# Mutating a minibinder against the Rho termination factor N-terminal domain

A helical lysine stood out in this site, offering a positive charge right beside a hydrophobic patch of valine, leucine and alanine. It belonged to the target, the N-terminal domain of Rho termination factor from Alphaproteobacteria. The structures and binding effects described here are plausible, but all were computed rather than measured.

Target sequence: MAKQSKEQKETVARVMHEYKHGELKSGTGADVKSPQQAKAIALHEAGATNQEDAKTNRENLRETKAKERKGETAEAEKEGKGAQKRTMAKYTDGRSSGGSDKTKDELYHEAQKRDIQGRSKMSKGELEKALS

Starting minibinder, 81 residues: SELERYRRAYRRAYRRMERLARRVERLREATGMSPAQVDLLRGVEMALSPPLPFNPANPEASLFQVQVNIDLYREALREAQ

Computed backbone of the complex, before any changes:
Amino acid sequence: MAKQSKEQKETVARVMHEYKHGELKSGTGADVKSPQQAKAIALHEAGATNQEDAKTNRENLRETKAKERKGETAEAEKEGKGAQKRTMAKYTDGRSSGGSDKTKDELYHEAQKRDIQGRSKMSKGELEKALS
Amino acid sequence: SELERYRRAYRRAYRRMERLARRVERLREATGMSPAQVDLLRGVEMALSPPLPFNPANPEASLFQVQVNIDLYREALREAQ
């Protein structure tokens, strides 16, 4: 149960990342613009919807994890498997995507990635604001 | 019973989720929020309200949906702060 829950949270993180970055498509190929639809897709792919029986949920999760391993997801195809791995690691490293626990150094690295001007002179709080 | 344990856990998680939702709302309204921060917080509020009701036929999935909401609210708070 705990292992399956971790794998399920990884999938939810990936799908919500795809939604946030305009990468998530519906089953018809249309862009997903509704956050409610994005959540529904995430739960279905994670085998965690309370609208399906347990067997179907397990099968969905198994299929999803195979696609994630192969890099056959939108995040992996558009941003690379490394990006997908980093997205999923936020929920699996025991620090729970520690935004409240991010150090100044971690925030500085993110600011560098986004090419934020003046980042070397920013306090931790200023970095947090800039990285919104 | 096992069902009762899941129902109690669901209620506890739901209350935690509601507290986080209120924190998101307050932060979104705080002075000094950038448009990007406001959009991030509004997005999570729209996505996560309300979770599906507890389904006794699927107690594990019912609880998980609330836990996902908790995790997503927490992530939005971390990103916006």

That lysine, Lys39, initially made a hydrogen bond to Asn69 in the binder's third helix. The same helix laid Phe64, Gln65 and Val68 across the target's Val12, Leu43 and Ala48, while the preceding loop met the target around Asn50.

## F64H

With F64H, the binder's predicted hold on the target loosened. Phe64 had rested against the target's Gln8, Lys9, Val12, Leu43 and Ala48, whereas the histidine mutant could not be placed reliably. A polar ring probably suited this largely greasy surface less well. The starting design remained the current lead.

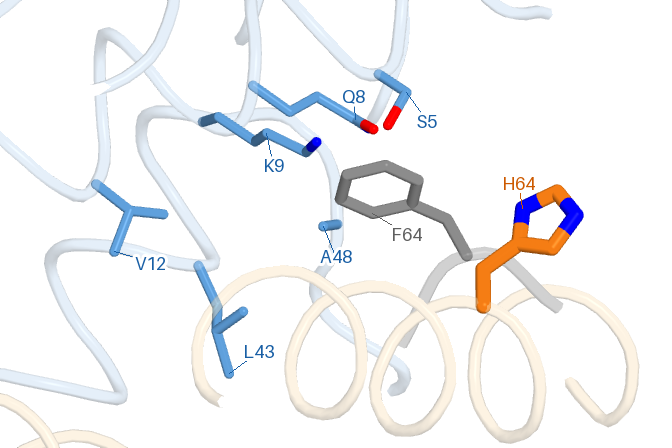
F64H near target Gln8, Lys9, Val12, Leu43 and Ala48, with the old side chain gray, the new one orange and target residues blue. In every panel, a dashed line is a polar contact in that particular model; the text goes by what most predictions agree on, which may be fewer bonds.

## F64I/E79W

F64I/E79W pushed predicted binding sharply upward, and this mutant became the current lead. Ile64 kept the packing against the target's Gln8, Lys9 and Ala48 but no longer reached Val12 or Leu43. Near the end of helix 3, Trp79 gave up the glutamate's salt bridge to target Lys20 and found no lasting partner.

The binder also shifted. Its Val44, Ala47 and Glu60 picked up the target's Pro35, Gln36 and Ser5, respectively, while its loop lost hydrogen bonds to Asn50 and packing on Gln51. A smaller hydrophobe at 64 may have let the helix settle differently, but neither mutation was tested alone.

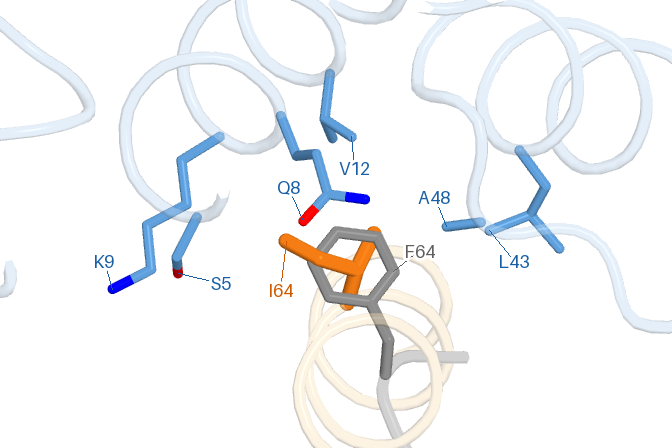
F64I among target Gln8, Lys9, Val12, Leu43 and Ala48.

## L52Q

When L52Q was made in the current lead, computed binding went down. Leu52, in the binder's loop, had only grazed target Lys39, and the glutamine packed against target Asn50 and hydrogen-bonded to it. However, binder Glu60 came away from Met1 and Ser5, and binder Gln65 lost its bond to the Ala48 backbone. The local gain apparently cost more elsewhere than it returned.

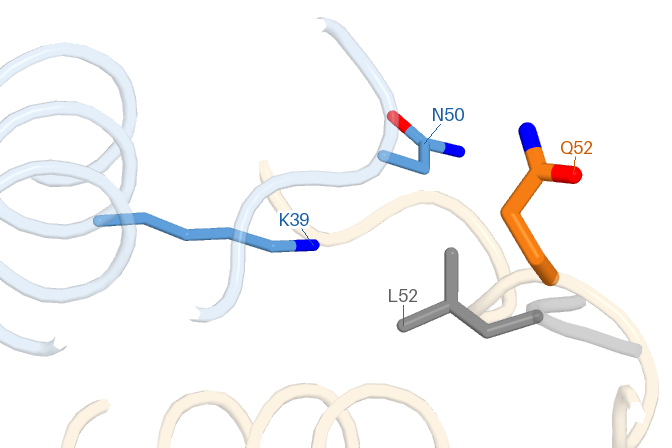
L52Q beside target Lys39 and Asn50.

## N58Q

What N58Q did to predicted binding was strengthen it greatly. In the current lead, loop residue Asn58 had no persistent contact with the target. Gln58 packed against the target's Ala54 and hydrogen-bonded to Asn57, so one extra methylene seems to have brought the same amide within reach of a partner. The mutation was carried forward.

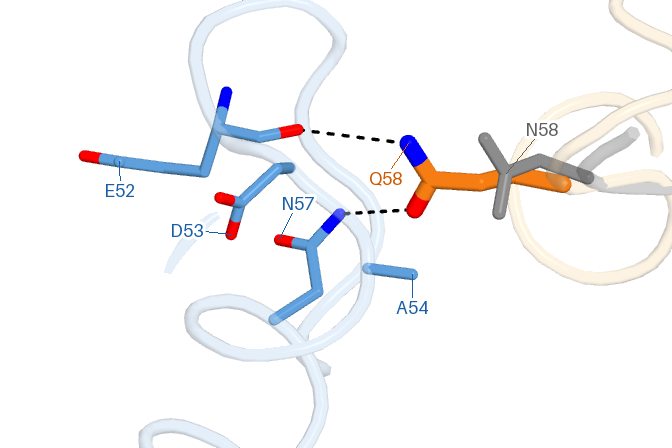
N58Q alongside target Glu52, Asp53, Ala54 and Asn57.

## I64L/Q65I

With I64L/Q65I, the modelled grip slackened severely. Leu64 retained the isoleucine's contacts and added target Val12. Next to it on helix 3, Ile65 still touched target Leu43 but could not make the glutamine's hydrogen bonds to Asn50 and the Ala48 backbone. Farther along, binder Val68 lost Ala42 and binder Asp71 lost Met16. The short, branched residue at 65 looked the likelier culprit, although the pair left that unresolved.

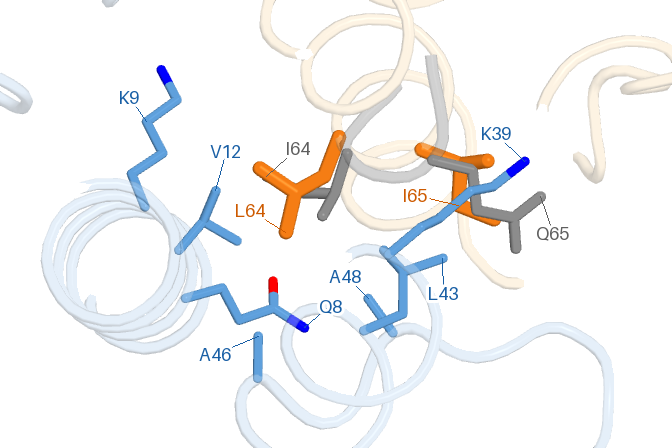
I64L/Q65I facing target Gln8, Lys9, Val12, Leu43 and Ala48.

## Q67Y

Q67Y drove expected binding downward. Gln67, on helix 3, had just brushed the target's Lys9 and Tyr91. The tyrosine instead lay against target Lys3 and made a backbone hydrogen bond to Gln4, in a shifted pose. Binder Ser49 gained a backbone bond to Lys39, and binder Arg78 moved away from the like charge of Lys20, but Val68 lost its packing on target Ala42. Engaging the target's N-terminus may have compromised the central fit.

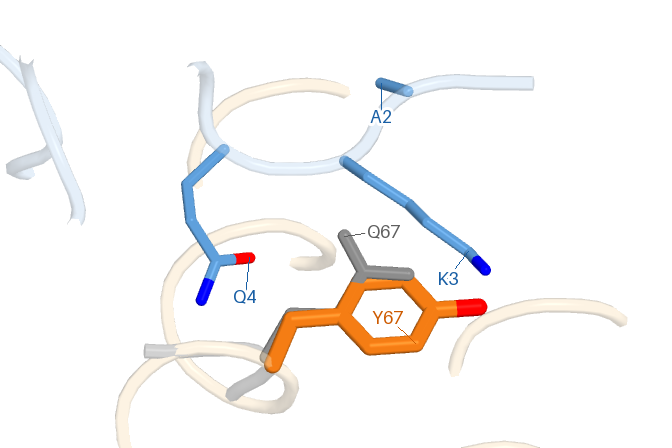
Q67Y near target Ala2, Lys3 and Gln4, with the old binder laid onto the new pose.

## Q58L/N69D

When Q58L/N69D was introduced, predicted binding fell steeply. Leu58 stayed against target Ala54 but had no amide to offer Asn57. On helix 3, Asp69 turned the hydrogen bond with target Lys39 into a salt bridge, while neighboring Val68 lost target Ala42. Given what glutamine had brought to position 58, its removal was a reasonable suspect, though the two effects were not separated.

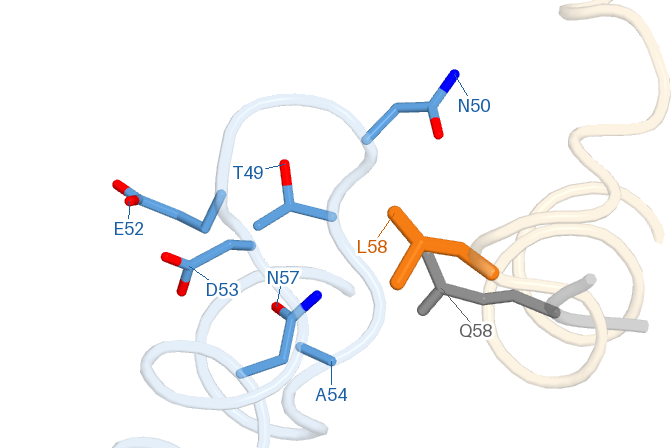
Q58L near target Asn50, Glu52, Ala54 and Asn57.

## Q67M

What Q67M did to computed binding was leave it about where it was. Methionine packed against the target's Lys9 and Tyr91, which glutamine had scarcely reached, and binder Leu20 and Arg23 acquired contacts with target Asp101. The contacts did not explain why these additions brought no benefit. The current lead kept Gln67.

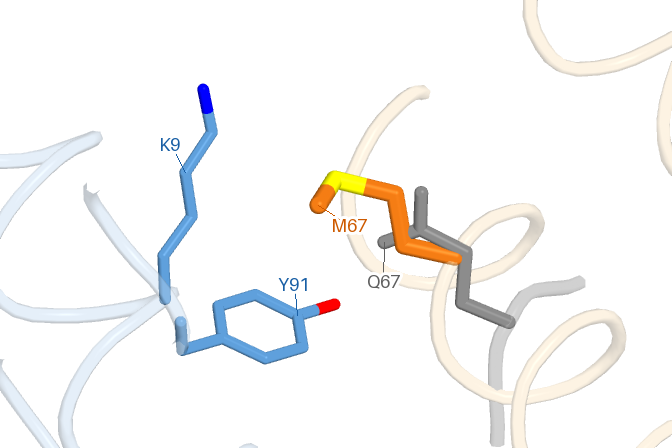
Q67M beside target Lys9 and Tyr91.

## V68L

With V68L, the predicted hold became much weaker. Val68 sat midway along helix 3, against the target's Val12, Lys39, Ala42 and Leu43. Leucine kept the last three but exchanged Val12 for Met16, and binder Asp71 lost its own contact with that methionine. Since both side chains are hydrophobic, the trouble was probably shape, with little room here for an extra carbon.

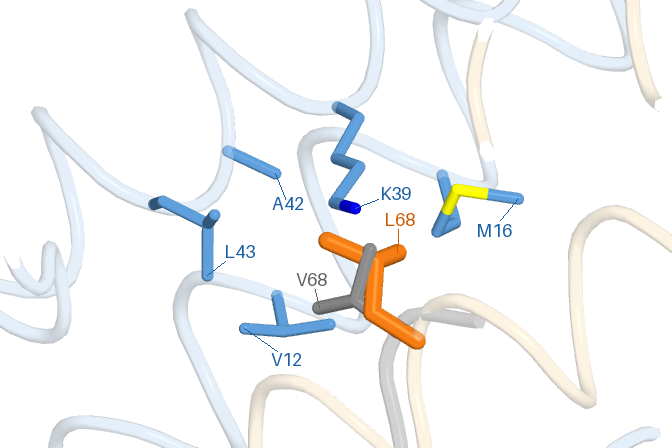
V68L among target Val12, Met16, Lys39, Ala42 and Leu43.

## A61I/R74W

Basically, A61I/R74W pushed modelled binding downward. Early in helix 3, Ile61 touched target Ala48 just as alanine had. Arg74 had made only glancing contact with target Arg95, whereas Trp74 packed against target His109 and hydrogen-bonded to it. The pose moved, giving binder Asp71 a salt bridge to Lys113 and taking binder Val68 off Ala42. New outlying contacts again accompanied a poorer result, though either mutation could have been responsible.

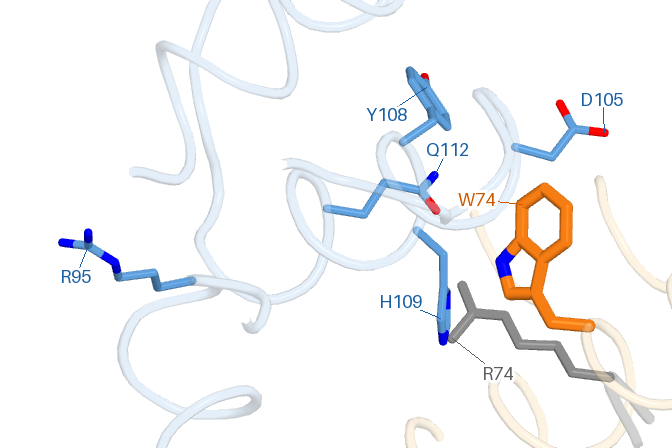
R74W near target Arg95, Tyr108, His109 and Gln112.

## Q65S

When Q65S was made, expected binding dropped a long way. Serine still touched target Leu43, but the hydrogen bonds to Asn50 and the Ala48 backbone disappeared, with no other contacts changing. Polarity alone was evidently insufficient, and serine was probably too short to span the gap.

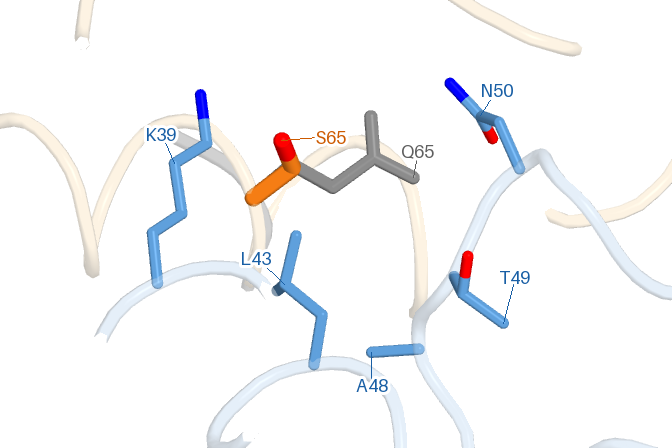
Q65S facing target Leu43, Ala48 and Asn50.

## Y6H/Q65M

Y6H/Q65M left predicted binding essentially as it was, and the pair was not kept. In helix 1, His6 lost the tyrosine's contact with target Ser5. Met65 gave up the glutamine's hydrogen bonds but packed against both Leu43 and Asn50 of the target. This suggested that a long, unbranched side chain mattered more at 65 than hydrogen bonding itself, with the caveat that His6 could have offset a loss.

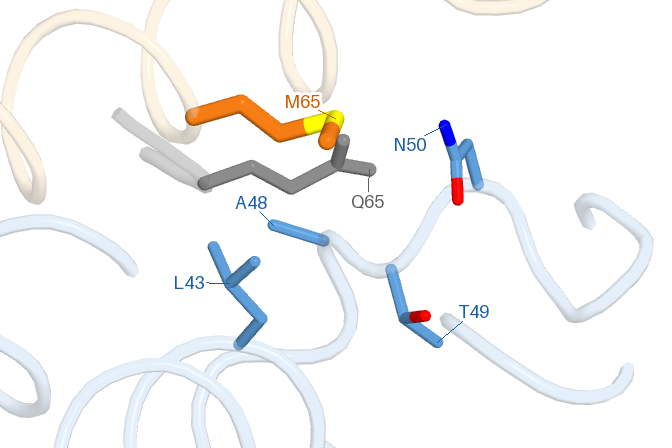
Q65M facing target Leu43, Ala48, Thr49 and Asn50.

## L52Q/D71W

With L52Q/D71W, the computed hold loosened. Gln52 traded a marginal contact with target Lys39 for packing on Asn50, while Trp71, on helix 3, kept target Met16 and added Tyr91. Binder Glu75 gained a salt bridge to Lys20, but binder Val68 lost Ala42. Because L52Q had already been unfavorable alone in an earlier lead, the tryptophan's own effect remained unclear.

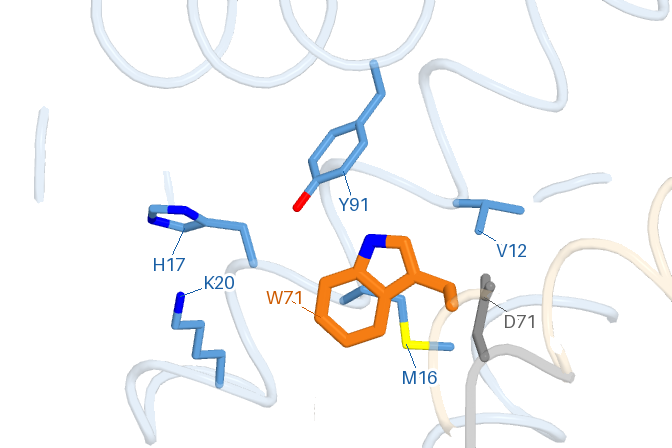
D71W near target Val12, Met16, Lys20 and Tyr91.

## L48N/N69D

L48N/N69D moved predicted binding upward, making this mutant the current lead. Position 48, in the binder's second helix, only skimmed target Lys39 as either leucine or asparagine. Asp69 replaced a neutral hydrogen bond to that lysine with a salt bridge. Binder Ala47 also gained a backbone bond to Lys39 and binder Tyr6 reached Met1, while Val44 left target Pro35.

Charge pairing was an attractive explanation, but Asn48 may have contributed. The same salt bridge had formed in Q58L/N69D, which cast further suspicion on Leu58 in that mutant.

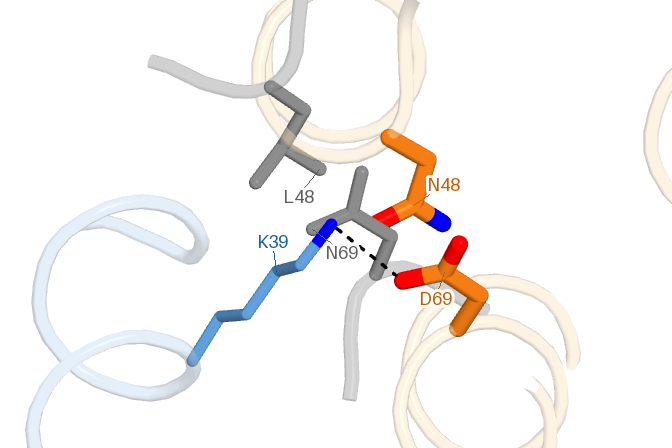
L48N/N69D around target Lys39.

## A61Y

When A61Y went into the current lead, modelled binding fell heavily. Alanine had touched only the target's Ala48, and tyrosine extended the packing to Thr49 and Asn50, with a hydrogen bond to the Asn50 backbone. Yet binder Gln58 lost both Ala54 and Asn57. The bulky ring probably displaced a loop interaction worth more than its own new contacts.

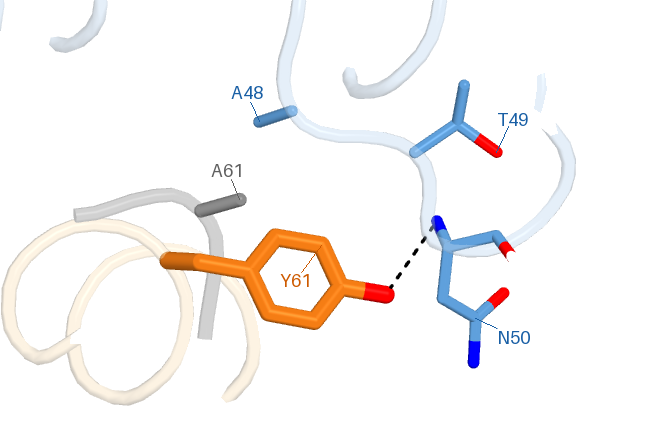
A61Y against target Ala48, Thr49 and Asn50.

## Q65L

What Q65L did to predicted binding was weaken it drastically. Gln65 had been packing against target Leu43 and bonding to the Ala48 backbone. The leucine mutant gave no trustworthy pose, so its contacts could not be read, but the result fitted a preference for length without branching near the backbone.

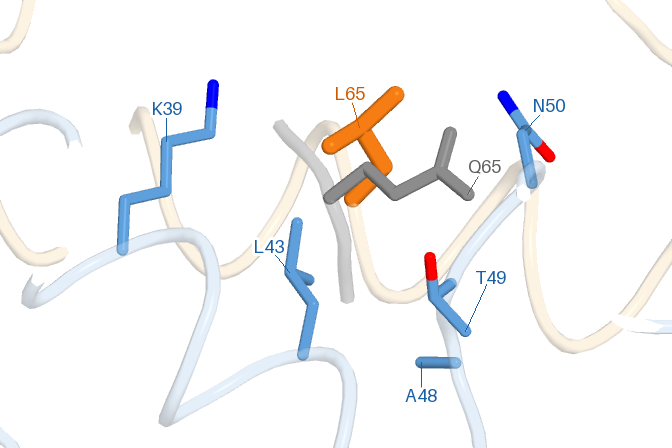
Q65L near target Lys39, Leu43, Ala48 and Asn50.

## The design carrying L48N/N58Q/F64I/N69D/E79W

The best design combined F64I/E79W, N58Q and L48N/N69D. It was predicted to bind far better than the starting design, through a confidently modelled interface.

Final sequence: SELERYRRAYRRAYRRMERLARRVERLREATGMSPAQVDLLRGVEMANSPPLPFNPAQPEASLIQVQVDIDLYREALRWAQ

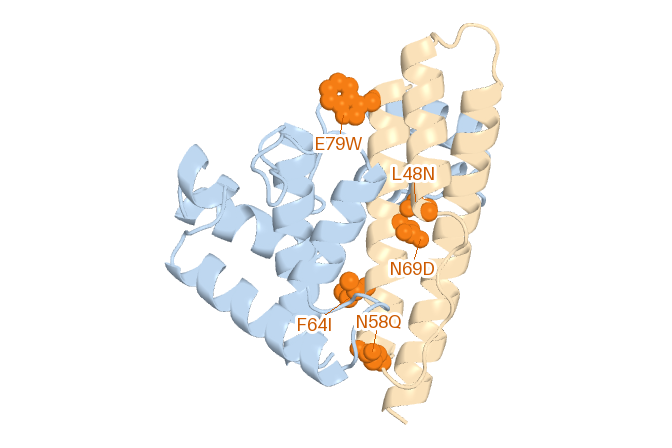
The whole final complex, with the target pale blue, the binder pale orange and the side chains that differ from the start as orange spheres.

## What the target wanted from a binder

The predictions favored an interface carried by helix 3, with closely fitted side chains. That meant a small alanine at 61 against target Ala48, a compact hydrophobe such as isoleucine at 64 against Gln8, Lys9 and Ala48, and valine at 68 against Val12, Lys39 and Leu43. Binder Leu72, never varied, extended this packing to Met16, Tyr19, Pro35 and Lys39.

Around that core, the models preferred reach and complementary chemistry: glutamine at 58 to bond with target Asn57, glutamine or possibly methionine at 65 to stretch past target Leu43, and aspartate at 69 opposite target Lys39, at least alongside Asn48. Trp79 came with a large predicted gain but had no demonstrated role of its own.

The predictions disfavored histidine at 64, leucine at 68, short or branched aliphatic residues at 65, glutamine at 52, and tyrosine at 61 or 67. Added bulk often made new contacts while established ones were lost, so the models favored preserving the seating of helix 3 and the reach of Gln58 over enlarging the interface.